The target was the DUF1700 domain-containing protein from Streptococcus equi.

Target sequence: MTKQDFLDKLKQQINHLPQKDYQEIIDHFTEYFDEAGPDHEQAILKELGNPEDIAKELLKALDLPEKNRRR

Starting nanobody, numbered sequentially along the chain rather than by an antibody scheme: QVQLVESGGGLVQAGGSLRLSCAASGISLFLFNLAWYRQDPGKQRALVARINMLSRAKYDDSVKGRFTISRDNAKNTVHLQMNSLKPEDTAVYYCNAEGVFSDDNYWGQGTQVTVSS

Computed backbone of the complex, before any changes:
Amino acid sequence: MTKQDFLDKLKQQINHLPQKDYQEIIDHFTEYFDEAGPDHEQAILKELGNPEDIAKELLKALDLPEKNRRR
Amino acid sequence: QVQLVESGGGLVQAGGSLRLSCAASGISLFLFNLAWYRQDPGKQRALVARINMLSRAKYDDSVKGRFTISRDNAKNTVHLQMNSLKPEDTAVYYCNAEGVFSDDNYWGQGTQVTVSS
Repeated sequence: MTKQDFLDKLKQQINHLPQKDYQEIIDHFTEYFDEAGPDHEQAILKELGNPEDIAKELLKALDLPEKNRRR
Repeated sequence: QVQLVESGGGLVQAGGSLRLSCAASGISLFLFNLAWYRQDPGKQRALVARINMLSRAKYDDSVKGRFTISRDNAKNTVHLQMNSLKPEDTAVYYCNAEGVFSDDNYWGQGTQVTVSS
């Protein structure tokens, strides 16, 4: 999975949020990858794992509405 | 080895200001919620201010408008600007980092803040 694939899938999981929340989350992860640099992208992607699981944990931790309550 | 190191505490007159700093080594703070706690003798640590991974802050009512928490992920630091200090603010202050996606939970060793009347 590439950085862009991860970000695209993350976007799908948070596209129900208000634009401010959506953009802040995407900018945060983009900055995280940029600060680490291309040589560390695969290590970060492995550490983060499945974008759906990350989105679920993130929304709970930040008191943001979940997209799918059955999960 | 992960380490959080607080600095900026000390003795200050009532009405004065201090800026507490917490520097992390051995981890990146990017995926952490950060906080400052205080501890009074014989009591449990109490939350003073927290700042989540997206830089959104919350404060204990007793410090709102006087204290400001901030984070600088690129420098791997969190700060507490303490203005209009009161004798009641006297305590040991601790930096805390809690993983958003992990069970990681780190504490510094604390810095003493003493506010004289």

All structures and changes in binding described here were computed, and none was measured experimentally.

## Variant 1: F30Y/R56H

With F30Y/R56H, predicted affinity fell. In the binder's CDR1, F30 had made a backbone hydrogen bond to target H28 and packed against H28, E31, Y32 and E35; tyrosine lost its hold on H28. In CDR2, R56 had formed salt bridges with target D21 and E24, whereas the shorter, mostly neutral histidine only hydrogen-bonded to D21. Either loss could have been responsible, and the starting design remained the template.

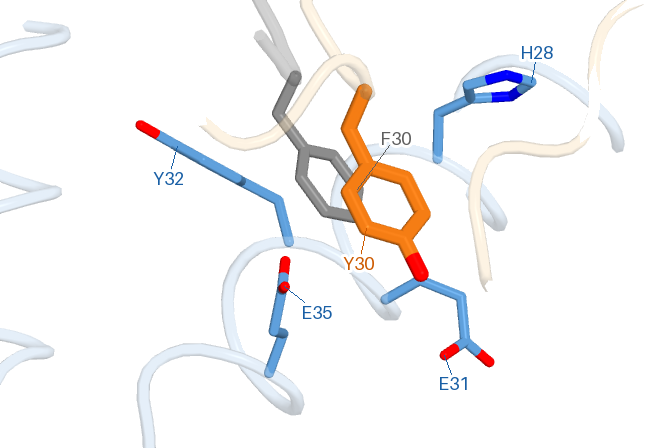
F30Y near target H28, E31, Y32 and E35, with the old side chain in gray, the new one in orange and target residues in blue. Only one of the repeated predictions is pictured each time, with dashes for its possible hydrogen bonds; only those that persist from model to model count as bonds in the text.

## Variant 2: L31W/N52M

L31W/N52M was predicted to be severely damaging. In the template, L31 of CDR1 rested against target Y32, and N52 of CDR2 against target L62. The variant could not be placed reliably on the target, so its contacts were unknown. Both replacements were larger, which may have crowded the interface.

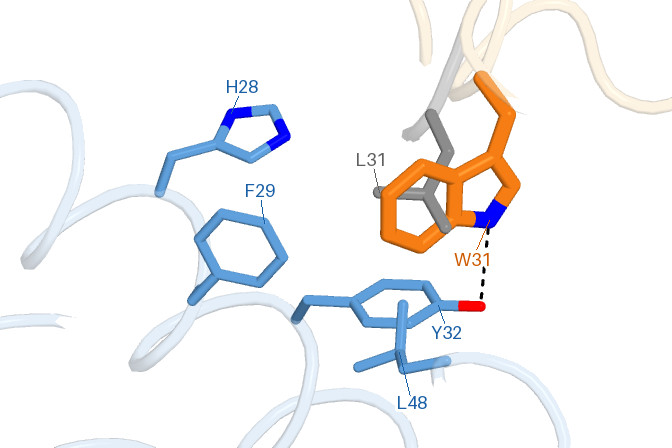
L31W beside target H28, F29, Y32 and L48.

## Variant 3: F30R/V100L

Predicted affinity decreased with F30R/V100L. Binder R30 kept the backbone hydrogen bond to target H28 and added a salt bridge to E35, but no longer packed against H28. In CDR3, L100 only grazed target A61, as valine had. Binder M53 gained target L62, while binder L54 traded target H28 for E24. Looser packing around H28 may have outweighed the new charge pair.

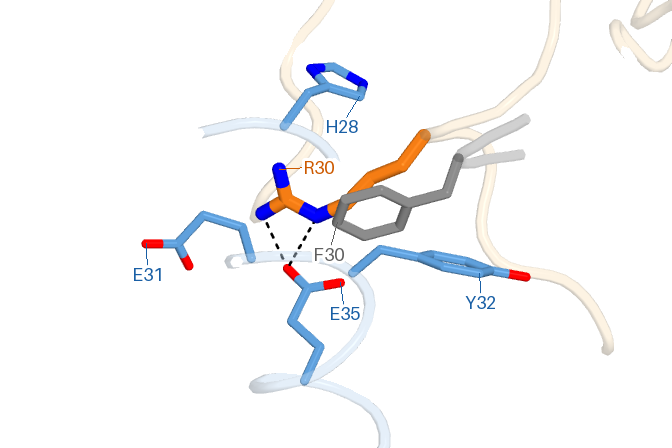
F30R with target H28, E31, Y32 and E35.

## Variant 4: N33W/L54P

The pair N33W/L54P made predicted affinity fall sharply. N33 in CDR1 had no lasting target contact, but L54 in CDR2 had nestled against target I25, H28 and L62. No dependable binding mode emerged for the variant. Proline could have distorted CDR2 and removed hydrophobic packing, or tryptophan could have been too bulky.

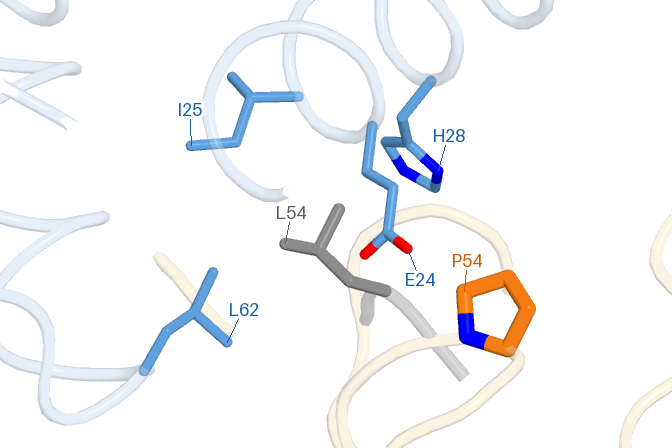
L54P near target E24, I25, H28 and L62, with the variant laid onto the earlier design's pose.

## Variant 5: R56S/F101H

R56S/F101H brought a large decrease in predicted affinity, and the modelled complex became too uncertain to interpret. Serine removed the charge that had paired binder R56 with target D21 and E24. Histidine put a more polar ring in CDR3, where F101 had covered target F29, I54, E57 and L58, a largely hydrophobic patch. The two effects could not be separated.

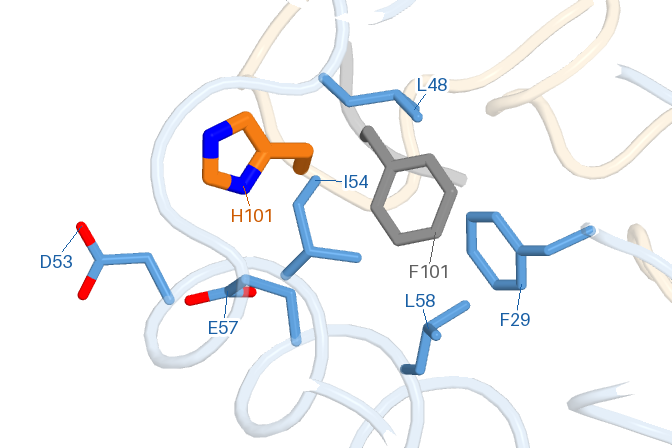
F101H among target F29, L48, I54, E57 and L58.

## Variant 6: R56K

On its own, R56K was predicted to be damaging. Lysine preserved the binder's salt bridge to target E24 but lost the one to D21. Positive charge alone was apparently insufficient: arginine's longer reach and broad guanidinium group probably let it span the neighbouring carboxylates.

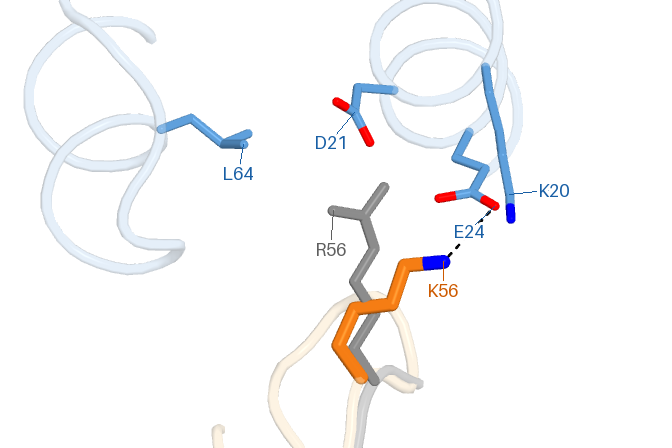
R56K near target K20, D21, E24 and L64.

## Variant 7: F32A/S102T

Predicted affinity rose with F32A/S102T, and this variant became the template. Neither position 32 in CDR1 nor position 102 in CDR3 touched the target consistently, before or after. Binder L31 did gain packing against target L48. The benefit may have come indirectly through loop shape, but the contacts did not show which mutation mattered.

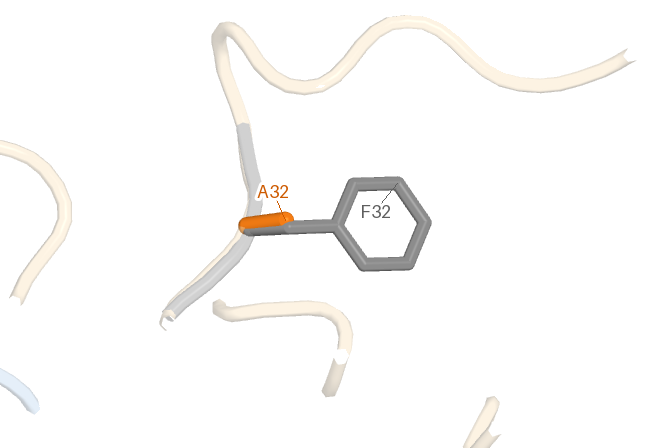
F32A, with no target residue close enough to be drawn.

## Variant 8: F30L

F30L caused a steep fall in predicted affinity. Binder L30 retained the backbone hydrogen bond to target H28 and packing with Y32 and E35, but lost E31. Binder L31 also slipped away from target L48. Leucine is hydrophobic too, so the result suggested that this stretch of helix suited the broad, flat phenyl ring.

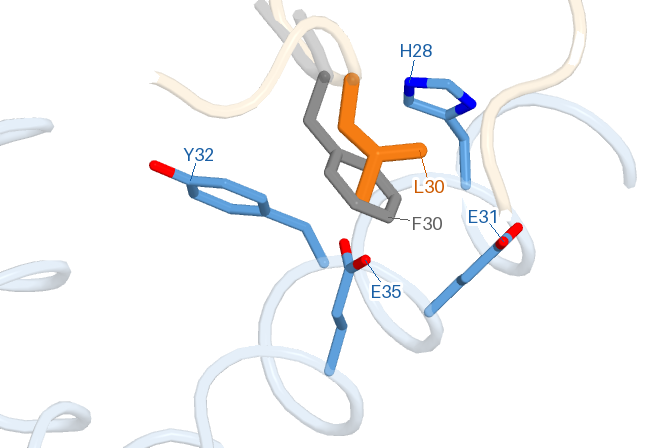
F30L against target H28, E31, Y32 and E35.

## Variant 9: F30R

Made alone, F30R was predicted to be strongly damaging. Binder R30 kept the backbone bond to target H28 and packing with Y32, and formed a salt bridge with E35, but gave up the ring's packing against E31 and E35. Elsewhere, binder K58 paired with target D63, and binder L31 lost target L48. Exposed salt bridges compete with water and probably repaid little of the lost packing.

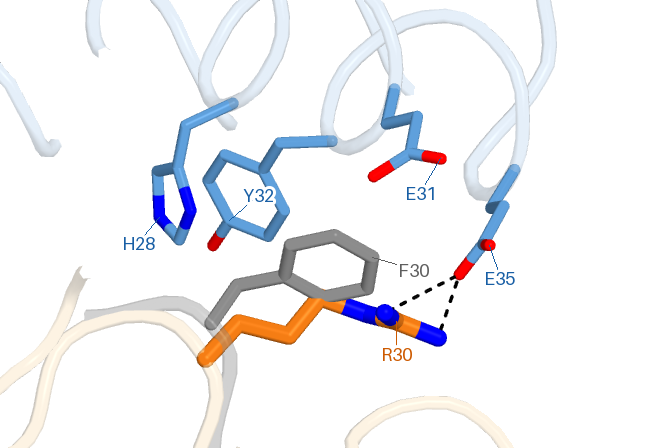
F30R alongside target H28, E31, Y32 and E35.

## Variant 10: N33T

N33T was predicted to be advantageous and was carried forward. In this template, N33 of CDR1 had brushed target A61 and L62, whereas threonine made no persistent contact. Binder L54 gained packing with target E24 and binder K58 a salt bridge to target D63, although binder L31 lost target L48. The compact, branched threonine may have let CDR2 settle more favorably.

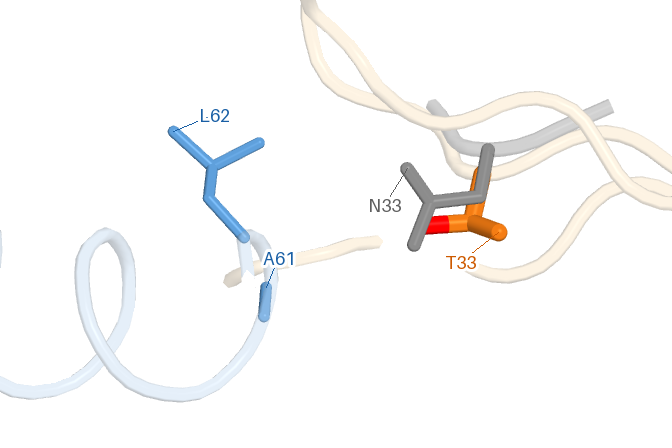
N33T near target A61 and L62.

## Variant 11: F30L/L54I

For F30L/L54I, predicted affinity decreased greatly. Binder L30 lost the backbone hydrogen bond to target H28 and the packing against E35. Binder I54 still met target E24, I25 and L62, but not H28. A new backbone bond from binder M53 to target H28 evidently did not compensate. F30L had already scored poorly alone, so the cost of L54I remained unclear.

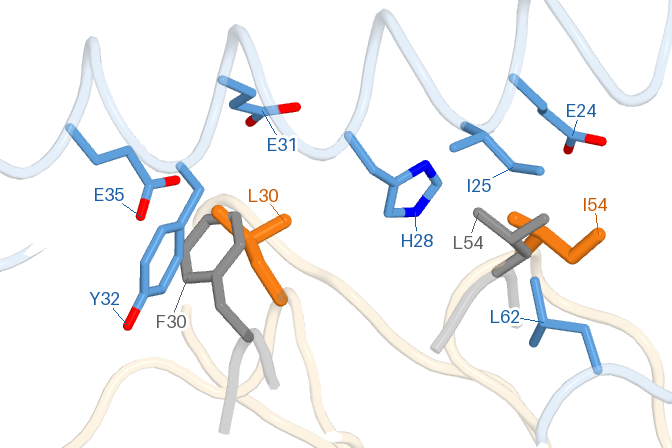
L54I and F30L with target E24, I25, H28, E31, Y32, E35 and L62.

## Variant 12: S28Y/L31Q

The CDR1 mutations S28Y/L31Q were predicted to be highly damaging. Binder S28 had skimmed target Y32, and tyrosine found no stable partner. Binder L31 had packed against target F29 and Y32, while the polar glutamine kept only Y32. Binder F30 also lost target E31 and E35, though binder V100 moved against target A61. The loop appeared to have loosened its grip.

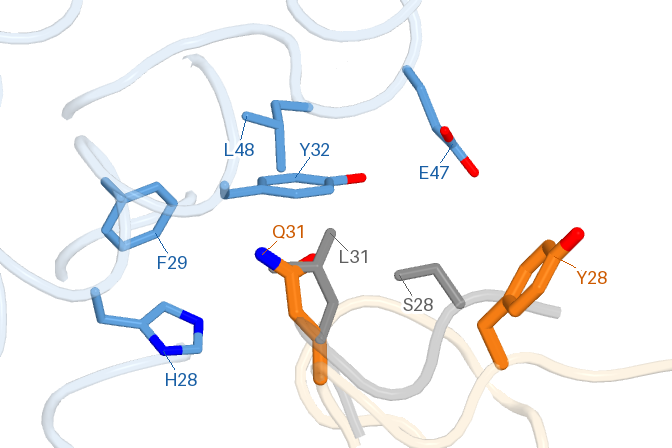
L31Q and S28Y near target H28, F29, Y32, E47 and L48.

## Variant 13: V100L/F101T

V100L/F101T increased predicted affinity, giving a new template. Binder F101 had packed against target F29, L48, I54, E57 and L58; threonine only brushed E47 and I54. Meanwhile binder position 100, previously at the fringe of target E57 and A61, now packed its leucine against I54, E57 and L58. Binder M53 gained a backbone hydrogen bond to target H28 but lost F29, and binder F30 lost target E35.

Leucine had not reached this patch in variant 3, where F101 was still present. The mutations therefore probably cooperated, with the smaller threonine making room for its longer neighbour.

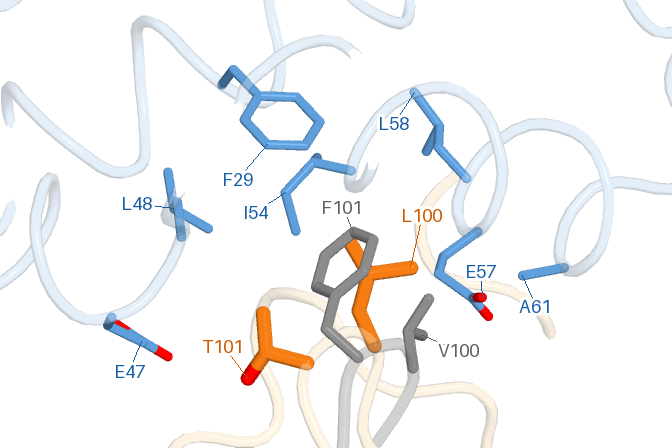
F101T and V100L among target F29, E47, L48, I54, E57, L58 and A61.

## Variant 14: F30V/M53R

Predicted affinity fell a long way with F30V/M53R, and no trustworthy arrangement of the complex was found. Binder F30 and M53 had each made a backbone hydrogen bond to target H28 and packed against it, with M53 also reaching target L58. Valine was probably too small to replace the ring, and arginine may have brought charge into a hydrophobic site.

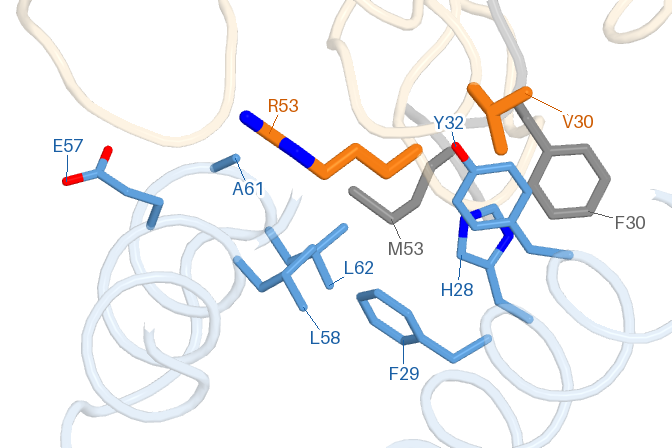
M53R and F30V near target H28, F29, Y32, L58 and L62.

## Variant 15: M53Q/T101L

M53Q/T101L produced a marked decrease in predicted affinity. Binder Q53 kept the backbone bond to target H28 and contact with L58, but stopped packing against H28. Binder L101 pressed against target I54 and E57. In CDR1, F30 gained target F29, while L31 exchanged target Y32 for L48. The polar amide may have fitted poorly, or L101 may have competed with L100 for the same surface.

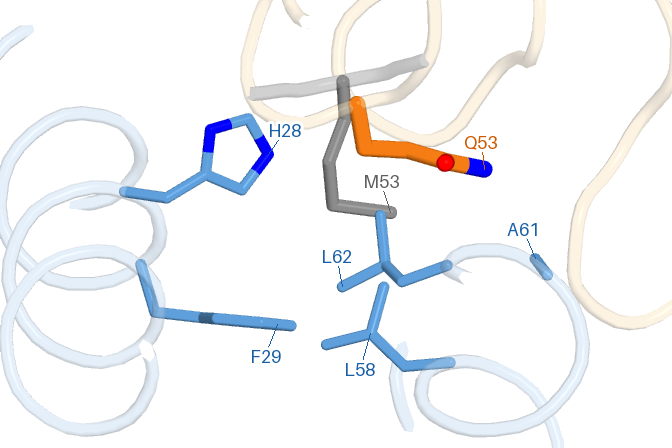
M53Q with target H28, F29, L58, A61 and L62.

## Variant 16: L31W/T33S

The model predicted L31W/T33S to be very damaging. Binder W31 added target H28 and L48 to leucine's contacts with F29 and Y32, while binder S33 grazed target A61 much as threonine had in this template. However, binder M53 lost its backbone hydrogen bond to target H28. The large indole may have displaced that bond, a reminder that wider contact need not mean better fit.

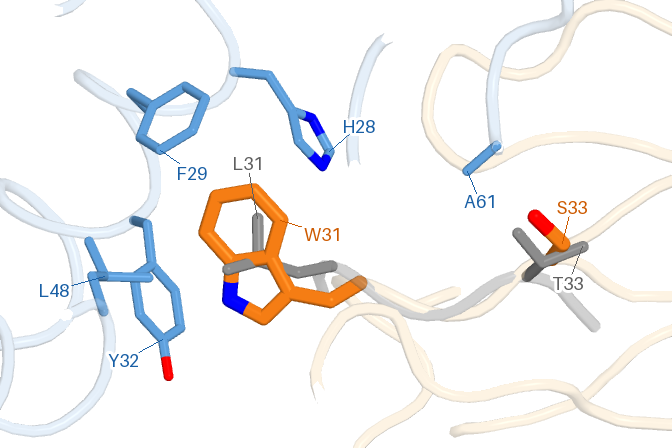
L31W and T33S near target H28, F29, Y32, L48 and A61.

## Variant 17: S28Y

With S28Y alone, predicted affinity fell substantially. Binder position 28 lost its faint contact with target Y32, too little change to explain the result. A small residue may have helped CDR1 keep its shape. This mutation could thus also have accounted for much of the decline in variant 12.

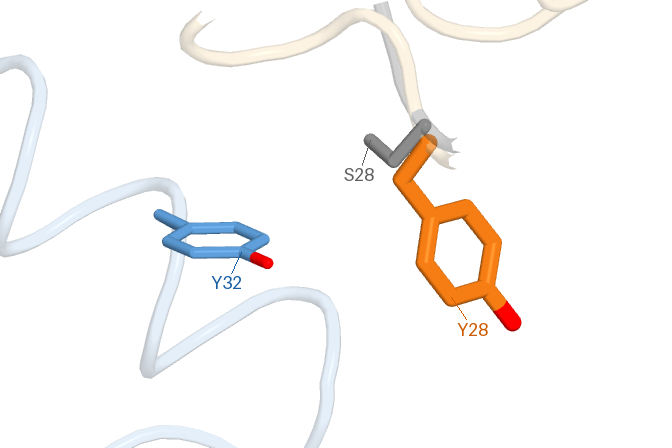
S28Y beside target Y32.

## Variant 18: L100N

L100N led to a large fall in predicted affinity. Binder L100 had packed against target I54, E57 and L58, but asparagine merely skimmed E57 and A61. CDR1 contacts rearranged too: F30 traded target E31 for F29 and L48, and L31 lost target Y32. The salt bridge from binder K58 to target D63 disappeared. These distant changes suggested that hydrophobic packing by L100 helped position the whole nanobody.

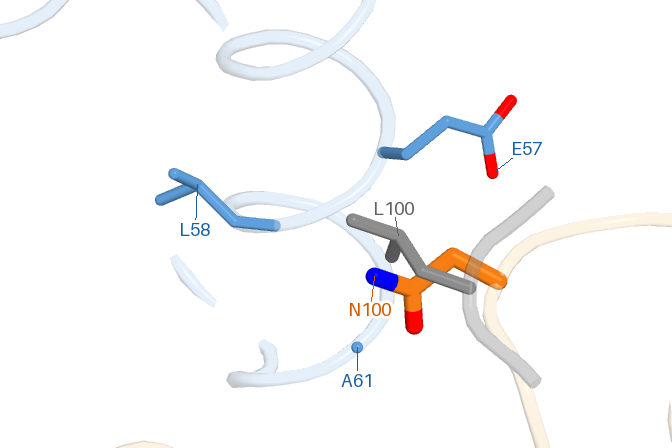
L100N near target E57, L58 and A61, with the old binder laid onto the new pose.

## Variant 19: L54V

Predicted affinity decreased sharply with L54V. Binder V54 still touched target E24 and H28, but lost the hydrophobic I25 and L62. Valine is a carbon shorter than leucine and probably could not reach far enough between the target's helices.

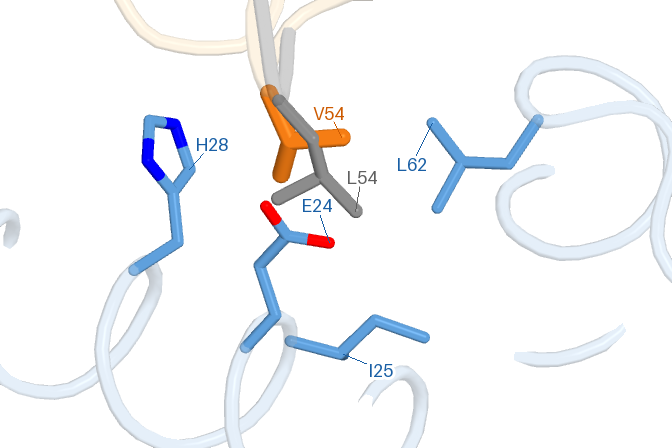
L54V with target E24, I25, H28 and L62.

## The best design and what the predictions favored

Variant 13 was the best design, carrying F32A/N33T/V100L/F101T/S102T. Its predicted affinity was far above that of the starting nanobody, and its interface was modelled with confidence.

Final sequence: QVQLVESGGGLVQAGGSLRLSCAASGISLFLATLAWYRQDPGKQRALVARINMLSRAKYDDSVKGRFTISRDNAKNTVHLQMNSLKPEDTAVYYCNAEGLTTDDNYWGQGTQVTVSS

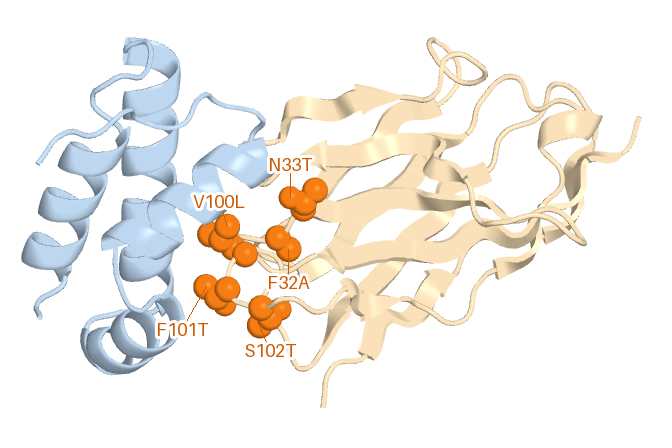
The final complex, with the target in pale blue, the binder in pale orange and the side chains that differ from the start as orange spheres.

The predictions favored well-fitted hydrophobic side chains around target H28, which also made hydrogen bonds to the backbone of binder F30 and M53. Binder position 30 did best as phenylalanine, against target H28, E31 and Y32, and position 54 as leucine, reaching target I25 and L62. Binder L31 against target F29 and Y32, M53 against L58, and N52 against L62 were also retained, although their replacements were tested only in pairs.

In CDR3, the favored arrangement was leucine at 100, covering target I54, E57 and L58, with threonine beside it. At the acidic edges, arginine at binder position 56 paired with target D21 and E24, and binder K58 with target D63. Small residues at binder positions 28, 32 and 33 went with better predictions despite little direct contact.

The predictions argued against replacing the binder's phenyl ring at 30, even for a salt bridge, and against shortening L54, making position 100 polar, swapping R56 for lysine or adding bulk at 28.